# Designing a minibinder for Mini-ribonuclease 3

The target is Mini-ribonuclease 3 from an unclassified Candidatus Arthromitus.

Target sequence: MFNLYTYDKKRIKSFNILSIAYIGDCVYEMYFRNYMLRKFGYIDSNKLHLEVIKYVNAKFQNDIYYKIKYLFGEEENYYFKRGRNSKVRTIPKNCSVGNYKTATGLESIVGYLYMVGDFKRLDFIFDEIFKLI

Starting binder sequence: DDAERELFQFLFLLRKLRRFLAAYKSGDDDDDDDDADHRSGGRGARDFDLAELEEILDALERNYAEKRAQVARERRRRAAASQ

Every structure and binding outcome below comes from computation, and none has been measured.

## The binder's loop and helix 3

Step 1 applies Asp32Ala + Phe48Glu to the starting binder, our initial template, and is predicted to reduce affinity. Binder Asp32 has no lasting target contact, but binder Phe48 rests against target Leu18 and Tyr22, where a charged glutamate is plausibly a poor substitute. The variant has no reliable placement on the target, and the template stands.

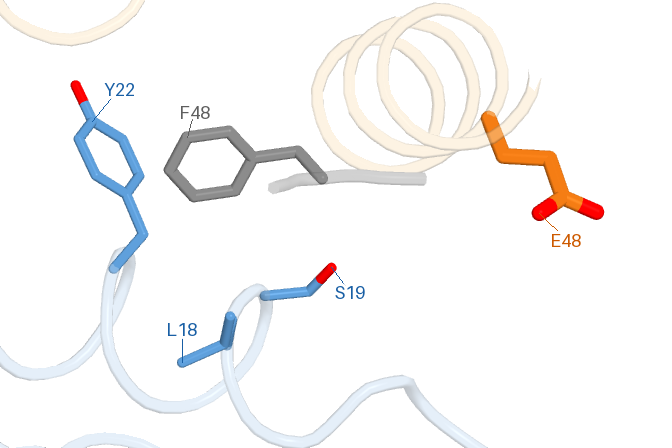
Phe48Glu overlaid on the earlier pose near target Leu18, Ser19 and Tyr22, with the old side chain gray, the new one orange and target residues blue. The close-ups each come from a single predicted structure, whose polar contacts are dashed; the text counts only contacts that most of the models share.

In step 2, the binder carrying Lys16Leu + Glu52Ile + Ile56Met + Glu66Gln is computed to bind much less favorably than the template. Leucine cannot keep binder Lys16's salt bridge to target Glu29, nor can isoleucine replace binder Glu52's hydrogen bonds to target Ser19 and the Asn16 backbone. These losses may matter, but the pose is too uncertain to assign blame.

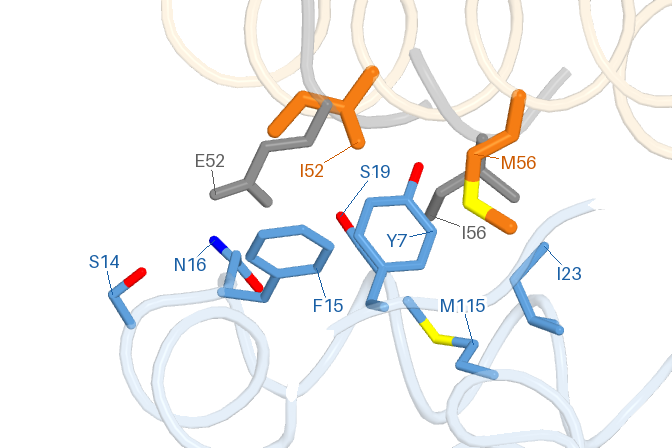
Ile56Met and Glu52Ile near target Phe15, Asn16, Ser19 and Ile23.

After step 3, Glu52Asp + Ile56Phe, predicted affinity is greatly improved. Binder Asp52, though shorter, keeps the hydrogen bond to the target's Asn16 backbone. Binder position 56 still touches target Ile23 and Met115, but trades Tyr7 and Phe15 for Tyr114. The broad ring may fill this hydrophobic patch better, although neither mutation is tested alone. The pair becomes the template.

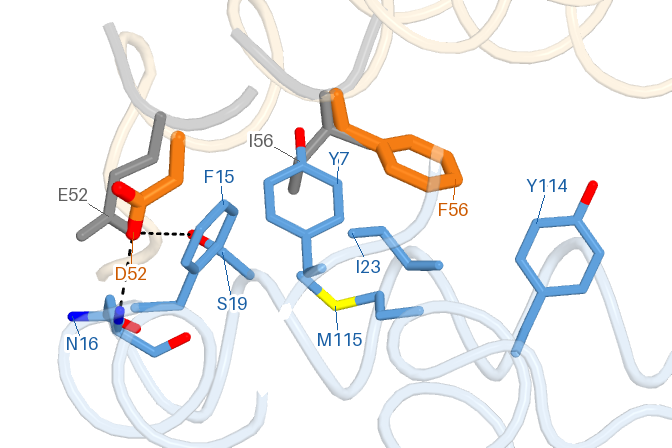
Glu52Asp and Ile56Phe with target Asn16, Ser19, Ile23, Tyr114 and Met115.

## Contacts along helices 1 and 3

As far as predicted binding goes, step 4, Leu17Ile + Phe48Tyr + Glu55Phe + Asn63Phe, is strongly detrimental. In the template, binder Glu55 forms a salt bridge with target Arg11, and binder Asn63 hydrogen-bonds to the target's Tyr5 backbone. Phenylalanine side chains can do neither, a possible reason why no dependable pose emerges.

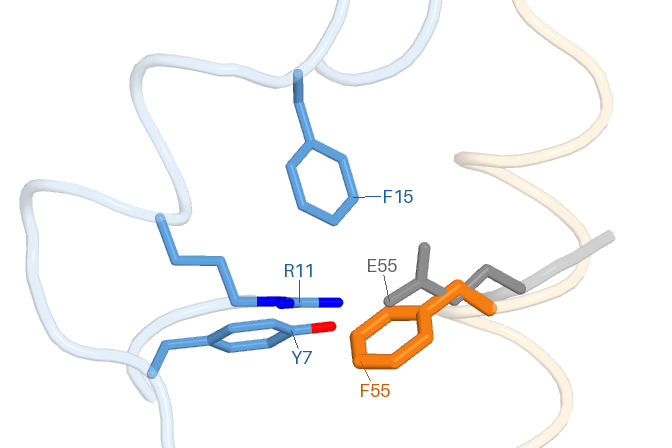
Glu55Phe beside target Tyr7, Arg11 and Phe15.

Step 5, Gln9Arg + Asp37Asn + Phe56Gln + Leu60Ala, is modelled as a large loss of affinity. Binder Asp37 and Leu60 only graze the target, while binder Gln9 leans on target Met30. Replacing binder Phe56 with a polar amide on a hydrophobic patch is a likely cost, though the variant's placement is unresolved.

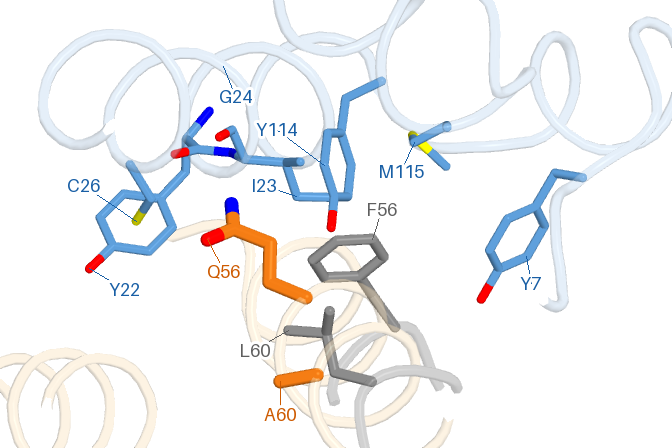
Phe56Gln and Leu60Ala overlaid on the earlier pose near target Ile23, Tyr114 and Met115.

In step 6, the binder with Phe12Leu + Asp52Phe is computed to bind far less favorably than the template. Binder Phe12 covers target Glu29, Met30 and Arg33, and leucine offers less surface. A ring at binder position 52 cannot accept the hydrogen bond from the target's Asn16 backbone. Again there is no trustworthy pose, so either could be responsible.

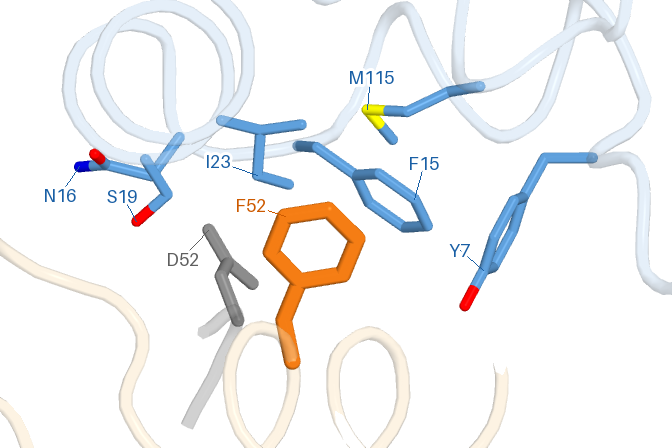
Asp52Phe near target Phe15, Asn16 and Ser19.

After step 7, Phe20Val + Asp47Asn + Phe56Leu + Arg73Leu, predicted affinity falls sharply. Binder Leu56 reaches target Tyr7 and Phe15 but loses Tyr114, and binder Asn47 hydrogen-bonds to target Tyr100 and the Arg89 backbone. The pose shifts, however, and binder Leu13 leaves target Val27 and Met30. The new bonds seem not to repay the disturbed packing, and the template is retained.

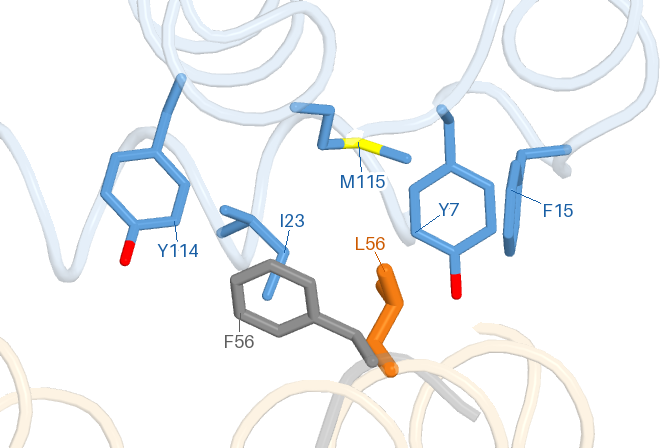
Phe56Leu among target Tyr7, Phe15, Ile23, Tyr114 and Met115.

## The N-terminal part of helix 1

For predicted binding, step 8, Phe10Leu, is highly beneficial. Binder Phe10 lies against target Leu4, whereas the leucine only brushes target Leu4 and Tyr114, and binder Glu55 loses a backbone hydrogen bond to target Tyr7. The contacts do not explain the gain; perhaps the smaller side chain lets the helices settle more comfortably. Leu10 joins the template.

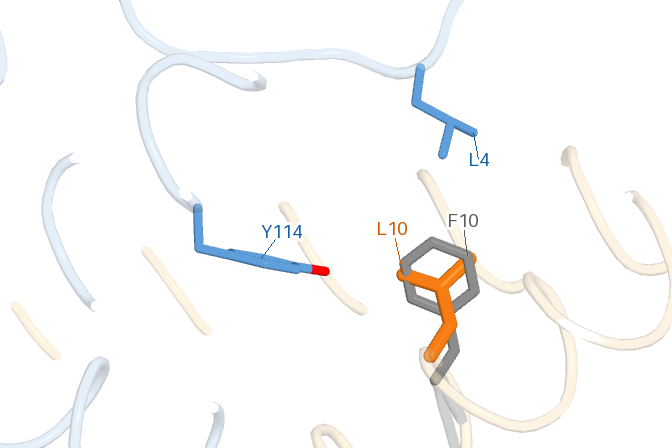
Phe10Leu beside target Leu4 and Tyr114.

Step 9, Asp2Glu, is predicted to be affinity-neutral. Neither side chain stays in touch with the target, and the charge is conserved. A new contact between binder His38 and target Val56 brings no evident benefit, and the mutation is not kept.

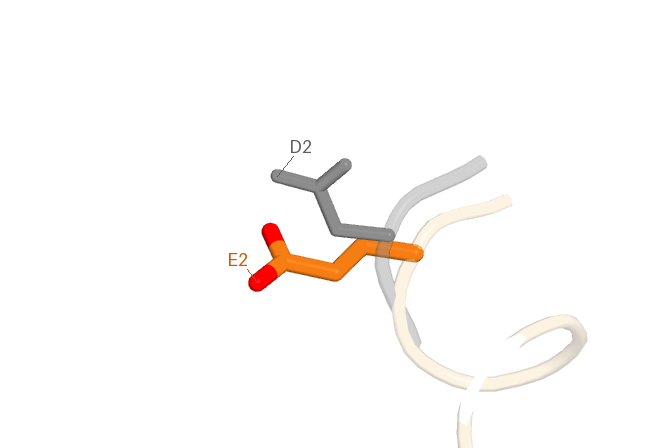
Asp2Glu, with no target residue close enough to be drawn.

In step 10, the binder carrying Leu10Gln + Glu66Gln is computed to bind much less favorably than the template. Binder Gln10 skims target Tyr5 and Tyr114, and binder Gln66 gains contact with target Leu4. Meanwhile binder Asp47 loses target Leu18 and Arg89, and binder Asp52 loses a hydrogen bond to target Ser19. Position 10 may need to be compact and nonpolar, but Glu66Gln could share the blame.

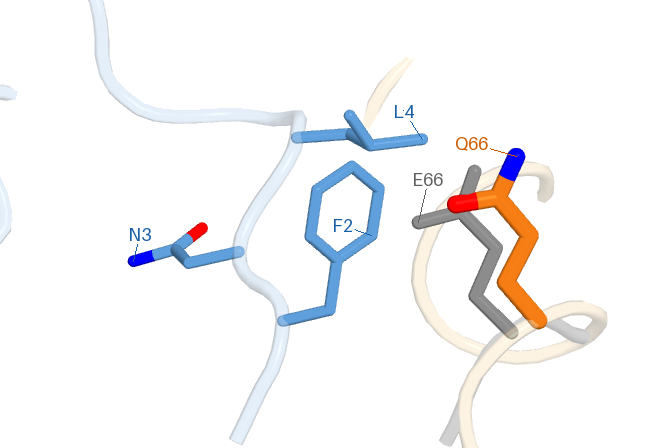
Glu66Gln near target Phe2, Asn3 and Leu4.

After step 11, Asp2Glu + Gln9Asn, predicted affinity is essentially unchanged. Binder Asn9 keeps the contact with target Met30 and adds a hydrogen bond to target Asn34. Since Asp2Glu alone is neutral, this bond seems worth little, perhaps because it merely replaces bonds to water. The template stays.

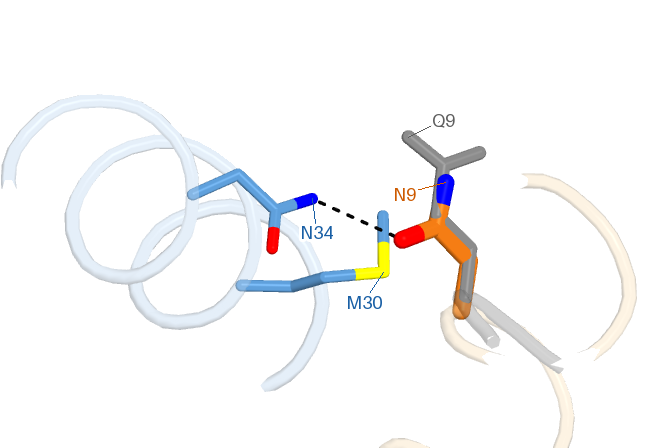
Gln9Asn with target Met30 and Asn34.

## Around target Ser19 and Tyr22

As far as modelled binding goes, step 12, Leu53Phe, is detrimental. Binder Leu53 fits against target Ser19, Tyr22 and Ile23, but the phenylalanine misses Ile23. The pose moves, and binder Asp52 gives up target Ser19 while gaining a salt bridge to target Arg11. The ring appears too bulky here, so leucine remains.

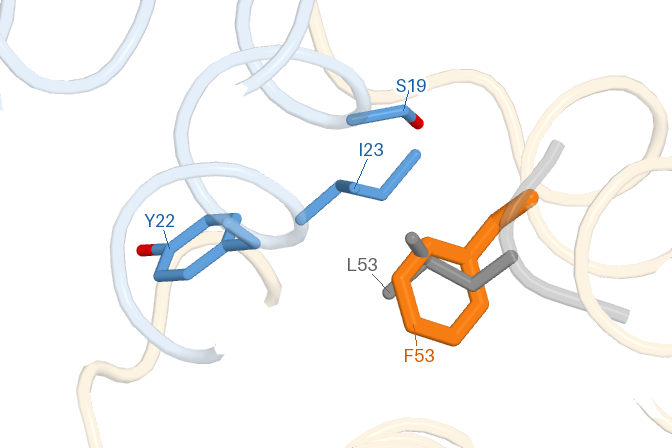
Leu53Phe against target Ser19, Tyr22 and Ile23.

Step 13, Glu55Pro, is predicted to reduce affinity severely. The salt bridge to target Arg11 disappears, and the proline scarcely reaches target Tyr7. Nearby, binder Asp47 and Phe48 lose contact with target Leu18 and Ser19, respectively. Proline has no backbone NH and may distort helix 3, so the cost need not come from charge alone.

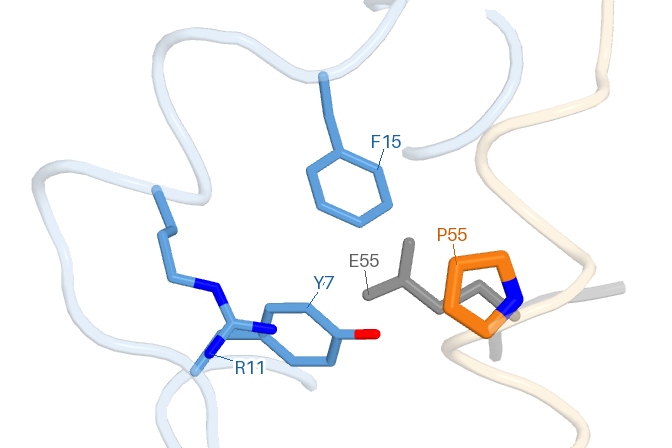
Glu55Pro near target Tyr7, Arg11 and Phe15.

In step 14, the binder with Lys16Ala + Phe20Leu + Asp49Asn + Glu66Ser is computed to bind less favorably than the template. Binder positions 20 and 49 keep their partners, and position 66 remains marginal. Binder Ala16 still touches target Cys26 but cannot pair with target Glu29, and binder Leu17 slips from target Tyr22 to Cys26. The missing salt bridge is a reasonable suspect, though not isolated.

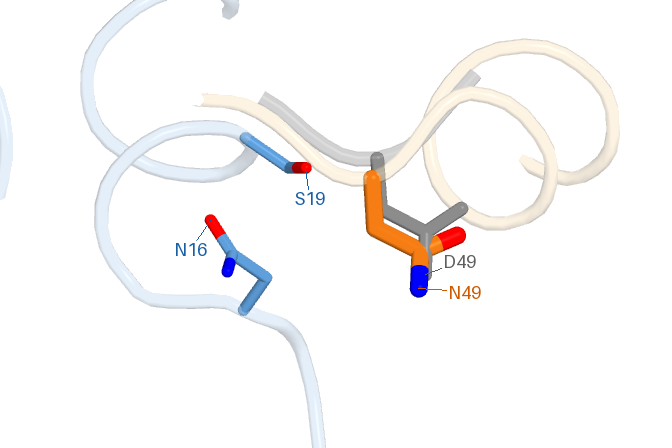
Asp49Asn beside target Asn16 and Ser19.

After step 15, Leu17Lys + Asp49Leu + Phe56Tyr + Ala59Gly, predicted affinity is greatly reduced. Binder Lys17 gains a salt bridge to target Asp25, and binder Tyr56 a hydrogen bond to the target's Tyr5 backbone. Yet the pose shifts, binder Leu13 loses target Val27 and Tyr114, and binder Gly59 has no side chain to lay against target Tyr5 and Tyr7. As in step 7, added polar bonds seem not to offset lost packing, and the template is unchanged.

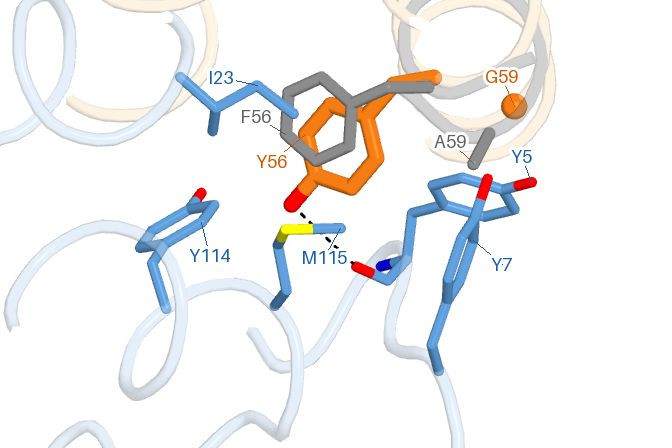
Phe56Tyr and Ala59Gly near target Tyr5, Tyr7, Ile23 and Tyr114.

## The edges of the interface

For predicted binding, step 16, Gln9Asn + Asp37Gln + Ser40Arg + Ala59Leu, is beneficial. Where binder Ser40 only grazes target Pro92, arginine stretches along target Tyr100 and Ala103 to form a salt bridge with Glu107. Binder Leu59 offers target Tyr5 and Tyr7 more nonpolar surface, while binder Gln37 makes only glancing contact. Binder Lys67 and Gln70 also gain hydrogen bonds to the target's Phe2 backbone. Given step 11, Asn9 probably adds little, leaving Arg40 and Leu59 as plausible but unproven contributors. All four mutations enter the template.

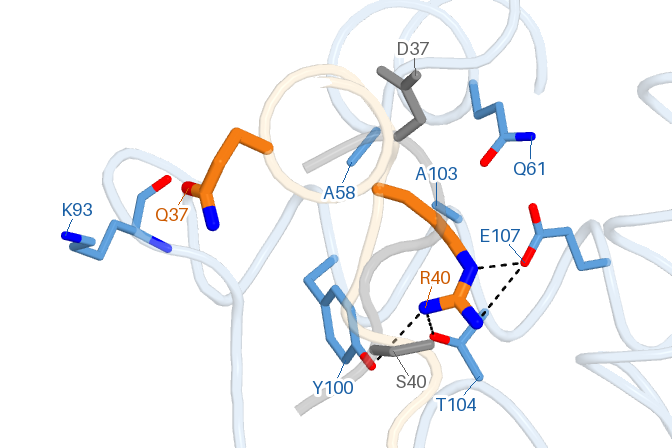
Ser40Arg and Asp37Gln near target Tyr100, Ala103 and Glu107, with the old binder overlaid on the new pose.

Step 17, Arg43Val + Phe56Ile + Leu59His + Gln70Glu, is predicted to be an affinity-reducing change. Binder Val43 still touches target Tyr22 but lacks the arginine's salt bridge to target Asp25. Binder Ile56 loses target Tyr114 despite gaining other neighbors, binder His59 leaves target Tyr5, and the hydrogen bonds to the target's Phe2 backbone vanish. Any of these could contribute, and the template is kept.

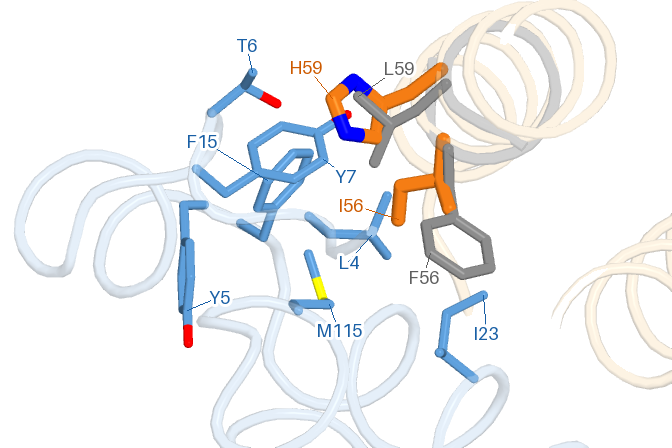
Phe56Ile and Leu59His near target Tyr5, Tyr7, Phe15 and Ile23.

## What the target asks of a binder

The best design comes from step 16 and carries Gln9Asn + Phe10Leu + Asp37Gln + Ser40Arg + Glu52Asp + Ile56Phe + Ala59Leu. It is predicted to bind far better than the starting binder, with a confidently modelled interface.

Final binder sequence: DDAERELFNLLFLLRKLRRFLAAYKSGDDDDDDDDAQHRRGGRGARDFDLADLEEFLDLLERNYAEKRAQVARERRRRAAASQ

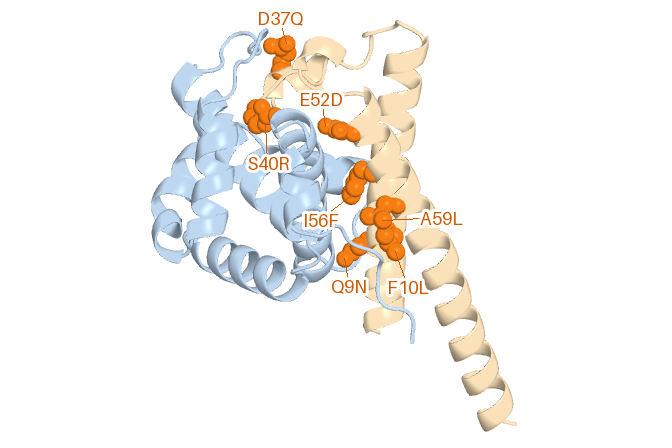
The final complex, with the target pale blue, the binder pale orange and side chains that differ from the start as orange spheres.

The predictions favor a closely fitted hydrophobic core. On binder helix 1, Phe12 and Leu13 cover the surface around target Met30, and Leu17 and Phe20 meet target Tyr22. On helix 3, binder Leu53 and Phe56 share target Ile23, Phe56 also reaches target Tyr114, and Leu59 lies against target Tyr5 and Tyr7. Single mutations favor leucine over phenylalanine at binder positions 10 and 53.

Around that core, the favored design matches charges: binder Lys16, Arg40 and Arg43 pair with target Glu29, Glu107 and Asp25, respectively, and binder Glu55 with target Arg11. Short polar side chains at binder positions 52 and 63 hydrogen-bond to the target backbone at Asn16 and Tyr5. Most of these preferences rest on grouped mutations and remain tentative.

The predictions argue against proline at binder position 55 and, less directly, against replacing Phe56, putting charge at position 48, or making the polar anchors hydrophobic. They also caution against gaining a hydrogen bond or salt bridge at the expense of the core's packing.